The target was the ribosomal silencing factor RsfS from Candidatus Cloacimonadota: MEPKLEEKVASIINWMKEKKAENIVSINVAGKSDYTDYLIICSGSGELHNRAIADNIKDKAEEHDFGKYAVEGYDNGVWILMDFIDIIVHIFTEEKRKYYEIEDIWNINSKRFSEKKEENGQR

The starting binder was a 117-residue nanobody: QVQLVESGGGLVQPGGSLRLSCAASRSLSDFMVVGWYRQAPGKERESVASHIGRRYTLYADSVKGRFTISRDNAKNTVYLQMNSLKPEDTAVYYCTTIDKETVEQSWGQGTQVTVSS

The two are predicted to dock like this:
Amino acid sequence: MEPKLEEKVASIINWMKEKKAENIVSINVAGKSDYTDYLIICSGSGELHNRAIADNIKDKAEEHDFGKYAVEGYDNGVWILMDFIDIIVHIFTEEKRKYYEIEDIWNINSKRFSEKKEENGQR
Amino acid sequence: QVQLVESGGGLVQPGGSLRLSCAASRSLSDFMVVGWYRQAPGKERESVASHIGRRYTLYADSVKGRFTISRDNAKNTVYLQMNSLKPEDTAVYYCTTIDKETVEQSWGQGTQVTVSS
């Protein structure tokens, strides 16, 4: 049985923490976006770290029946996108994270969504 | 590094159509994001339509149902078909890409679209 959305979000955040992902942010976009319900963003220290984070998320999501997913950017590791349909995961190297506002890529008003962001990182 | 060259802009009456093209100097598969932004005089640049990764096609609410983004991978070209044009669609339209490896965003020079009687 597929877990409920908020259980899936909490699980992905925990799996990121298991691999020491930094600056974990989740953004609830349900009802405000036609594309997905949640964005979850984190950073690794480099390409190998990012791939390890993605690997843990992939393995755990398969064990917990999250359904089908797709991954892009895994081989280079600088920016990995994991598409779980109702949840989109972005894993950036910390250097590249700083150049970007994910909200602009996904056409989301950052002012309106800043109050729904949750910081879940280990700082 | 990529060169992006837009074409197809012009003057059109309300209700008309235009098709914009953006020729990229590299394979479109090199990019996580390929899309179109626009900027009207005195306004901030805004996203119009984008392809993100393999599966996502996004549109601004103001253009849904009227505009269609597409691409021809063999020609490294991205298109924006604009139908039912309104005066508020008047803007400079920019092609943009974000590289999968470097995460650097590139912009074309822009093409003017003017919707006026």
């Amino acid at each position: 049985m597929e877990p409920k959305l908020e259980e899936k979000v909490a699980s992905i955040i925990n799996w990121m923490k298991e691999k020491k992902a930094e600056n974990i942010v989740s953004i609830n976009v349900a009802g405000k976006s036609d594309y997905t319900d949640y964005l979850i963003i984190c950073s690794g220290s480099g390409e190998l770290h990012n791939r390890a984070i993605a690997d843990n998320i992939k393995d755990k999501a398969e064990e917990h029946d999250f359904g089908k997913y797709a991954v892009e950017g895994y081989d280079n590791g600088v920016w990995i996108l994991m598409d779980f349909i109702d949840i989109i995961v972005h894993i950036f190297t910390e250097e590249k994270r700083k150049y970007y506002e994910i909200e602009d890529i996904w056409n989301i008003n950052s002012k309106r969504f800043s109050e729904k962001k949750e910081e879940n990182g280990q700082r | 590094q990529v060169q992006l060259v837009e074409s197809g802009g012009g003057l059109v009456q309300p209700g008309g159509s235009l098709r914009l093209s953006c020729a990229a100097s590299r394979s479109l598969s090199d990019f996580m994001v390929v899309g179109w932004y626009r900027q009207a005089p005195g306004k901030e640049r805004e996203s119009v339509a984008s392809h993100i990764g393999r599966r996502y096609t996004l549109y601004a609410d103001s253009v849904k149902g009227r505009f269609t983004i597409s691409r021809d991978n063999a020609k490294n070209t991205v298109y924006l078909q604009m139908n039912s044009l309104k005066p508020e669609d008047t803007a400079v339209y920019y092609c943009t890409t974000i590289d999968k490896e470097t995460v650097e965003q590139s912009w074309g020079q822009g093409t003017q679209v003017t919707v006026s009687s």

The site combined exposed strands and neighbouring helices and loops. In the starting model, the binder's CDR1 and CDR3 covered the target's Trp79, while CDR2 reached its acidic Glu72 and Asp83 and hydrophobic Ile105 and Trp106. Numbering runs sequentially along each chain, without an antibody scheme. All structures were computed, and every effect on binding was a judgment from a modelled interface, never a measurement.

The first variant paired Arg54Leu in CDR2 with Glu101Asp in CDR3, and predicted affinity was essentially unchanged. Leucine gave up arginine's hydrogen bonds to the target's Val71 and Glu72, while position 101 stayed peripheral. The binder shifted and found other contacts, which may have compensated. The starting design remained the current lead.

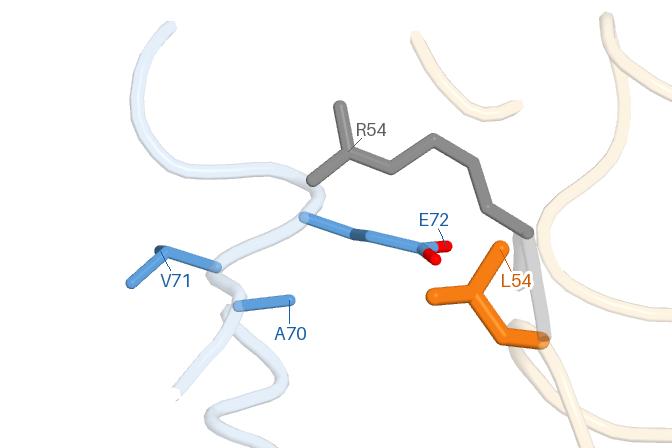
Arg54Leu is shown beside target Ala70, Val71 and Glu72, with the old side chain gray, the new one orange and target residues blue. Each close-up shows one of several predicted models, with close polar atoms joined by dashes; a bond that most other predictions lack is treated as absent in the text.

Val33Ala in CDR1 with Leu58Ile in CDR2 came out level in the prediction and was not kept. The binder's Val33 had only grazed the target, so there was little to lose. Isoleucine kept leucine's contact with target Trp106 but lost Tyr35, and new CDR3 contacts perhaps offset the losses.

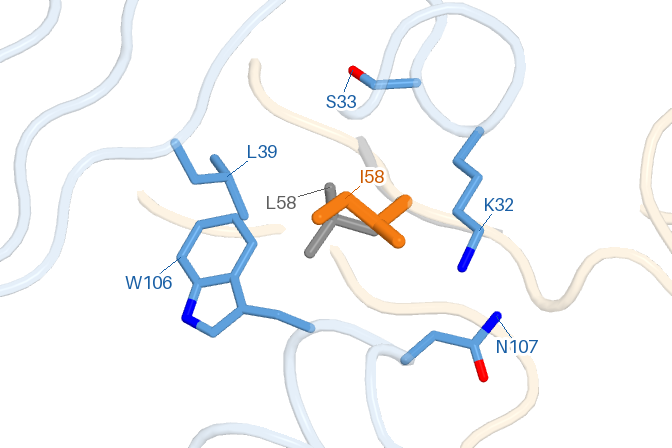
Leu58Ile is shown near target Trp106 and Asn107, with the old binder laid onto the new pose.

Next came Tyr56Arg in CDR2 with Glu101Asp, and predicted affinity increased. Tyrosine had hydrogen-bonded to target Asp83. Arginine formed a salt bridge there, kept the packing on Ile88 and, though it left Trp106, reached Ile85 and its backbone. The binder's Asp101 settled against target Asn76. A long cation suits an acid flanked by hydrophobic residues, so arginine was the likelier contributor, although it was not tested alone. Both edits entered the current lead.

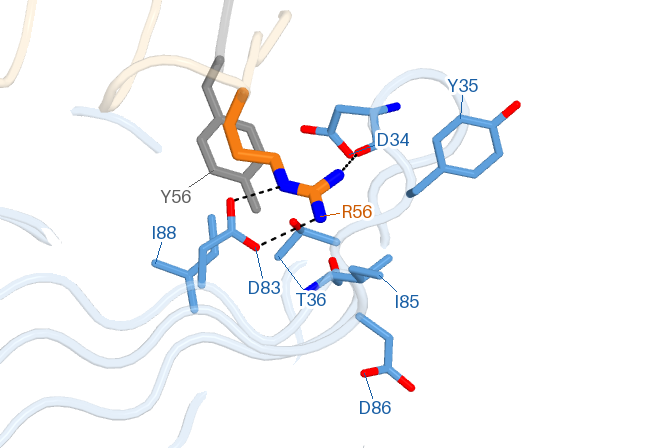
Tyr56Arg is shown with target Asp83, Ile85 and Ile88.

Arg54Lys with Arg56Asn came out behind in the prediction. In the current lead, the two arginines formed salt bridges with target Glu72 and Asp83, respectively, and both bridges disappeared. Asparagine hydrogen-bonded to target Ser33 and Thr36 instead, apparently an inadequate substitute.

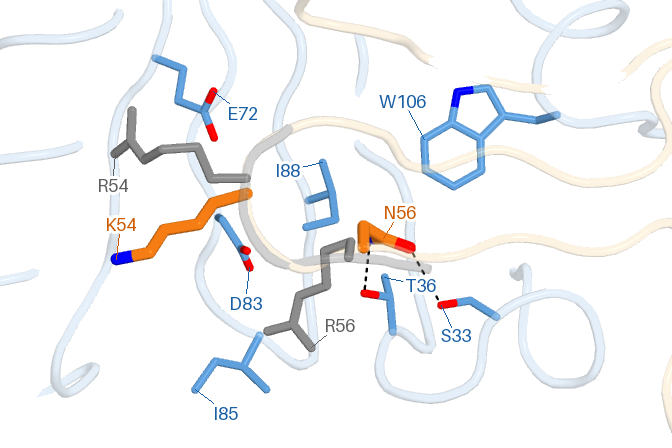
Arg56Asn and Arg54Lys are shown with target Ser33, Thr36, Glu72 and Asp83.

Combining Met32Leu in CDR1 with Arg56Tyr was expected to hurt. Methionine had spanned target Glu72, Trp79 and Leu81, but the shorter leucine missed Leu81. Tyrosine packed on target Thr36, Ile88 and Trp106 without engaging Asp83, and the pose moved. Either loss could have mattered.

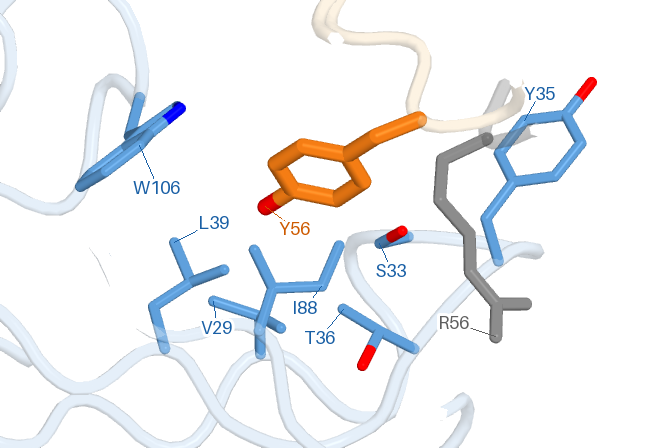
Arg56Tyr is shown among target Thr36, Ile88 and Trp106.

With Thr57Lys in CDR2 and Gln105Val in CDR3, predicted affinity decreased. Position 57 hardly met the target before or after, and valine kept glutamine's packing on target Tyr100 while adding a backbone hydrogen bond. The binder's Val33 lost touch with target Ile105, but the contacts offered no clear explanation.

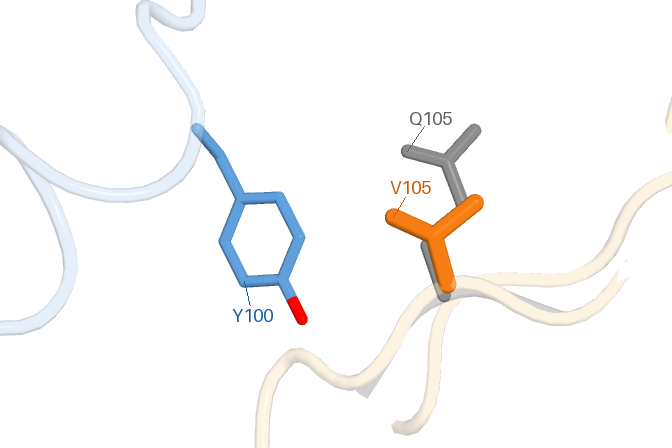
Gln105Val is shown next to target Tyr100.

The variant carrying Arg56Trp and Leu58Ala fell behind in the prediction. Tryptophan lay against target Thr36 and Ile88 but could not replace the salt bridge to Asp83. Alanine touched only target Trp106, where leucine had also covered Ile105. Charge pairing and hydrophobic coverage were thus lost together.

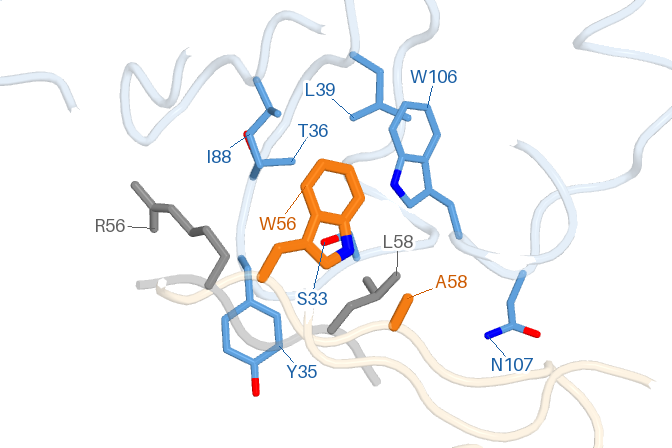
Arg56Trp and Leu58Ala are shown with target Thr36, Ile88 and Trp106.

Met32Ile together with Asp99Tyr in CDR3 came out far behind, and the prediction could not place the binder reliably. Methionine had rested on target Glu72, Trp79 and Leu81, while aspartate had only skimmed Trp79. A branched residue or a bulky ring might have disturbed the fit, but the cause remained uncertain.

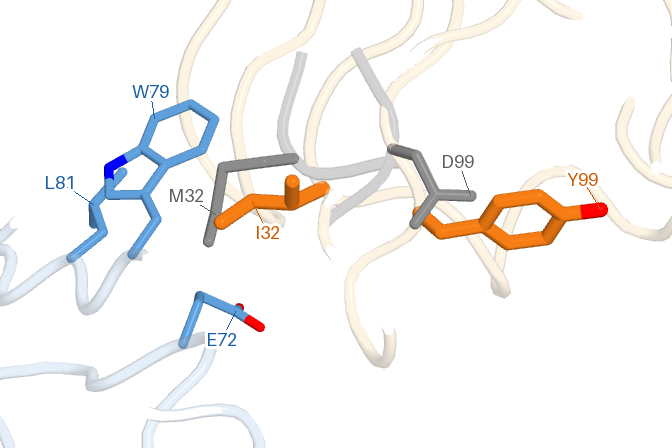
Met32Ile and Asp99Tyr are shown with target Glu72, Trp79 and Leu81.

Arg56Ser and Tyr59Phe, both in CDR2, lowered predicted affinity. Serine scarcely reached target Asp83 and Ile88, which arginine had engaged closely. Position 59, previously without a stable contact, gained a backbone hydrogen bond to target Lys32, but this seemingly did not make up the difference.

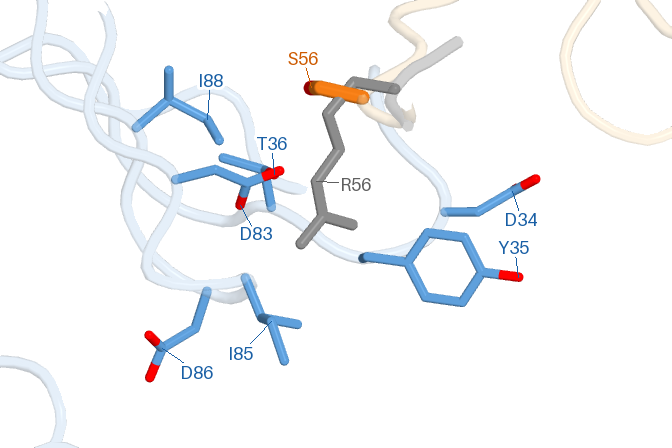
Arg56Ser is shown near target Thr36, Asp83 and Ile88.

For Val33Pro with Val103Thr in CDR3, predicted affinity dropped sharply, and no dependable pose emerged. The binder's Val33 had touched target Ile105, and its Val103 had nestled among target Trp79, Lys96 and Tyr100. Proline restricts the backbone, and threonine brings a hydroxyl into largely nonpolar surroundings, so either could have been responsible.

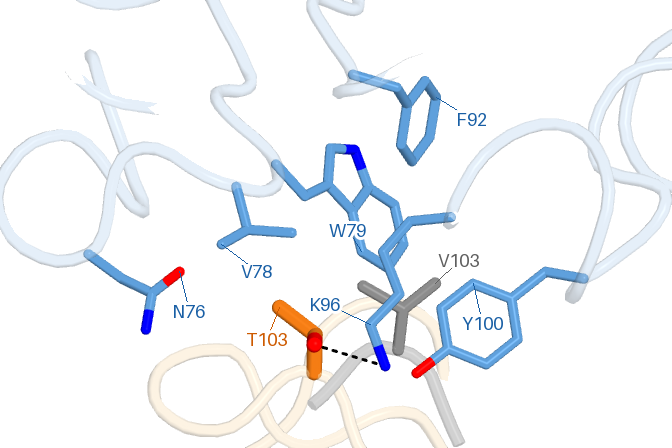
Val103Thr is shown among target Trp79, Phe92, Lys96 and Tyr100.

Arg54Glu with Arg56Lys was expected to hurt. Lysine preserved the salt bridge to target Asp83 and the hydrogen bond to the Ile85 backbone. Glutamate, however, put a negative charge beside target Glu72, where arginine had supplied a positive one. Repulsion was a plausible cause, though lysine's own effect was not isolated.

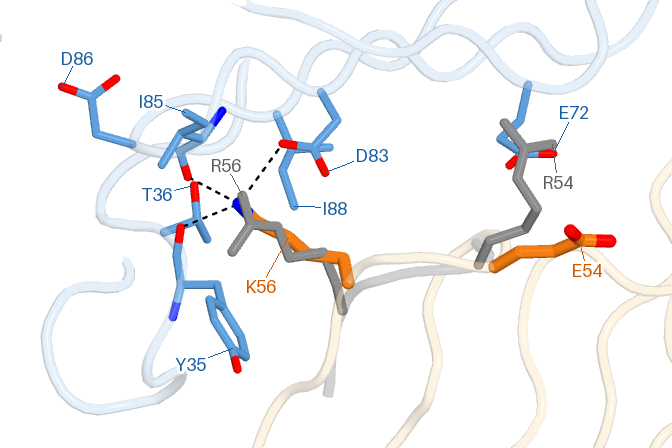
Arg56Lys and Arg54Glu are shown with target Glu72, Asp83 and Ile85.

The prediction also placed Arg54Lys with Arg56His behind the current lead. Lysine still packed on target Glu72 but formed no salt bridge. Histidine, shorter than arginine and usually neutral, hydrogen-bonded to target Asp83 and lost Ile85. Polar contact alone appeared not to replace the charge pairs.

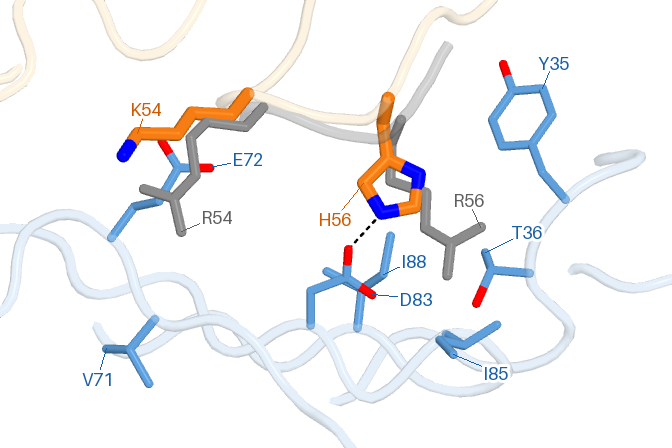
Arg56His and Arg54Lys are shown with target Glu72, Asp83 and Ile88.

Leu58Met with Val103Ala reduced predicted affinity. Methionine stayed on target Trp106 and exchanged Ile105 for Tyr35. Alanine lost valine's packing on target Trp79 and Tyr100, despite a new backbone hydrogen bond to the latter, which suggested that it underfilled this aromatic patch.

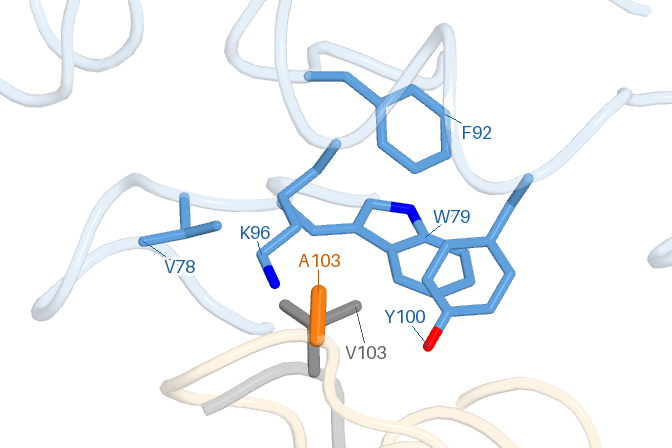
Val103Ala is shown among target Trp79, Lys96 and Tyr100.

Thr57Ile with Leu58Tyr came out ahead in the prediction. Tyrosine kept leucine's packing on target Ile105 and Trp106 and added a hydrogen bond to Asn107, fitting a hydrophobic surface with a polar edge. Isoleucine made no lasting contact where threonine had brushed target Asp34. The contacts pointed toward tyrosine, though an indirect role for isoleucine remained possible. Both edits joined the current lead.

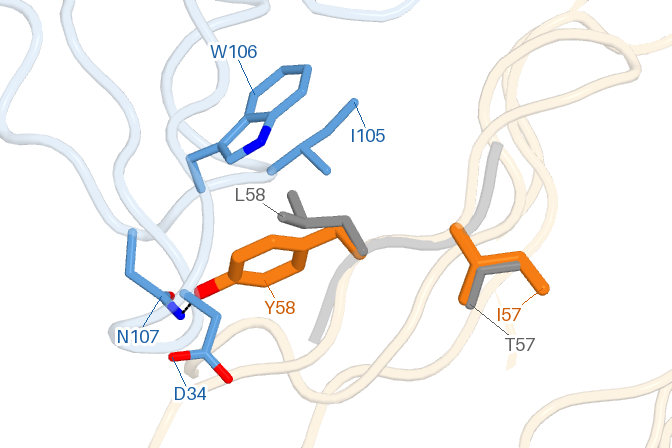
Leu58Tyr and Thr57Ile are shown with target Asp34, Ile105, Trp106 and Asn107.

Ile98Asn and Gln105Thr, both in CDR3, brought a large increase in predicted affinity. Asparagine packed on target Trp79 and Tyr100, as isoleucine had, and its polar character allowed a hydrogen bond to Tyr100 as well. Threonine, like glutamine, only grazed that tyrosine. The binder's Val33 gained target Trp79 and its Asp101 hydrogen-bonded to target Asn76, while some hydrogen bonds elsewhere disappeared. The gain may therefore have reflected a wider resettling, and the pair was carried into the current lead.

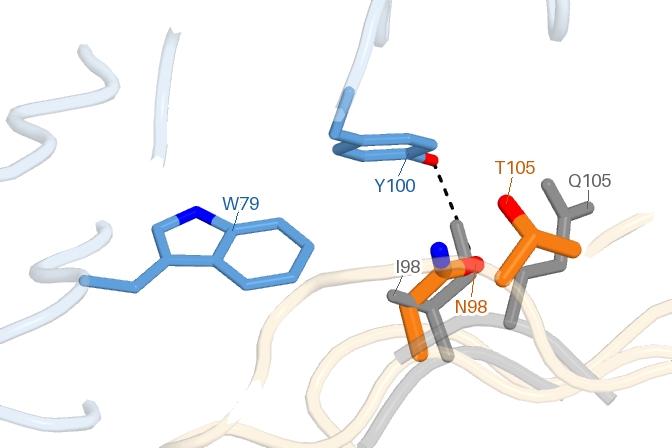
Ile98Asn and Gln105Thr are shown with target Trp79 and Tyr100.

Adding bulk through Val33Ile and, in CDR2, Gly53Ala was expected to hurt. Isoleucine kept valine's contacts with target Trp79 and Ile105, and alanine pressed on Glu72, which glycine had hardly touched. But the binder's Ile52 lost target Ile105, and its Asn98 lost the hydrogen bond to target Tyr100, perhaps because the extra atoms displaced their neighbours.

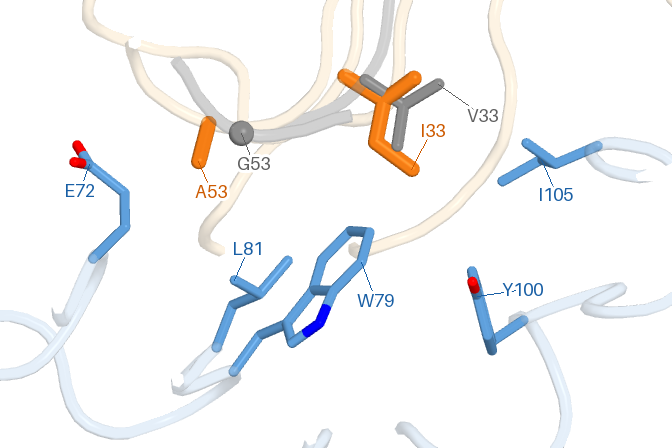
Val33Ile and Gly53Ala are shown with target Glu72, Trp79 and Ile105.

Arg56Tyr with Thr105Met came out far behind in the prediction. Tyrosine packed broadly, including on target Tyr35, Ile88 and Trp106, and methionine moved closer to Tyr100. The binder's Arg55 took over the salt bridge to target Asp83, while its Val103 lost target Phe92. Bridging from the neighbouring position apparently did not suffice.

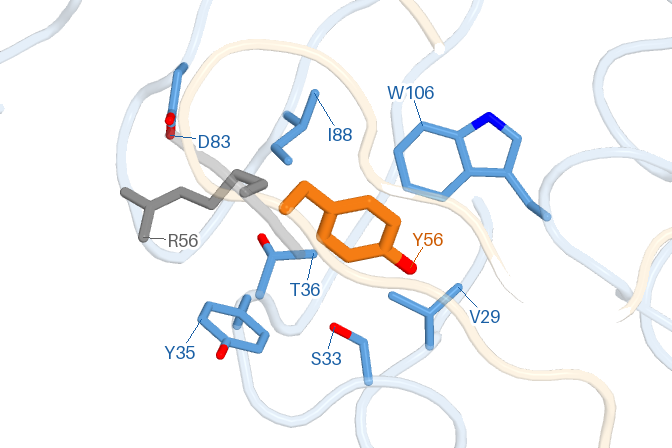
Arg56Tyr is shown with target Tyr35, Asp83, Ile88 and Trp106.

With Arg56Gln and Tyr58Lys, predicted affinity fell steeply. Glutamine packed on target Ile88 and Trp106, leaving Asp83 to the binder's Arg55. Lysine stayed on target Ile105 and Trp106 but lost tyrosine's hydrogen bond to Asn107. The pose shifted, and the binder's Val33 and Ser47 left target Ile105, suggesting a disruption beyond the edited positions.

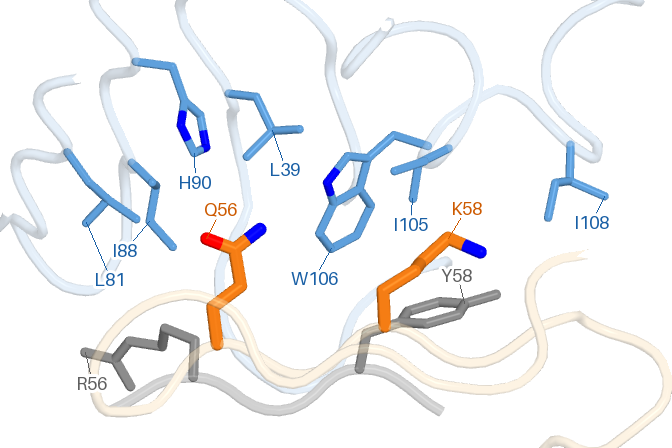
Arg56Gln and Tyr58Lys are shown with target Ile88, Ile105 and Trp106.

The best design overall carried Tyr56Arg, Thr57Ile, Leu58Tyr, Ile98Asn, Glu101Asp and Gln105Thr. It came out far ahead of the start in the prediction, with a confidently modelled interface: QVQLVESGGGLVQPGGSLRLSCAASRSLSDFMVVGWYRQAPGKERESVASHIGRRRIYYADSVKGRFTISRDNAKNTVYLQMNSLKPEDTAVYYCTTNDKDTVETSWGQGTQVTVSS

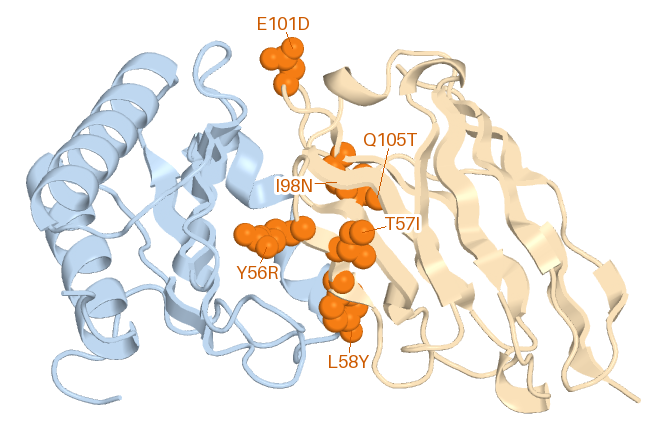
The whole final complex is shown with the target pale blue, the binder pale orange and the side chains that differ from the start as orange spheres.

So what did this target want? Because edits came in pairs, each preference is an inference. The predictions favored a long, positive side chain at binder position 56, with arginine pairing with target Asp83 and lying along Ile85 and Ile88. At binder position 58 they favored tyrosine, covering target Ile105 and Trp106 while hydrogen-bonding to Asn107. Around target Trp79 and Tyr100, the favored binder residues were flexible Met32, compact hydrophobic Val33 and Val103, and Asn98, which could both pack and hydrogen-bond. Binder Arg54 suited target Glu72, although a variant with leucine there had held level early on.

The predictions argued against neutral replacements for the binder's Arg56, an acid facing target Glu72, a smaller or more polar residue at binder position 103, and added bulk at 33 and 53 together. The least dependable models came from Met32Ile with Asp99Tyr and Val33Pro with Val103Thr. Overall, the predictions favored snug packing on the target's aromatic residues, with charge pairs and hydrogen bonds around the edges.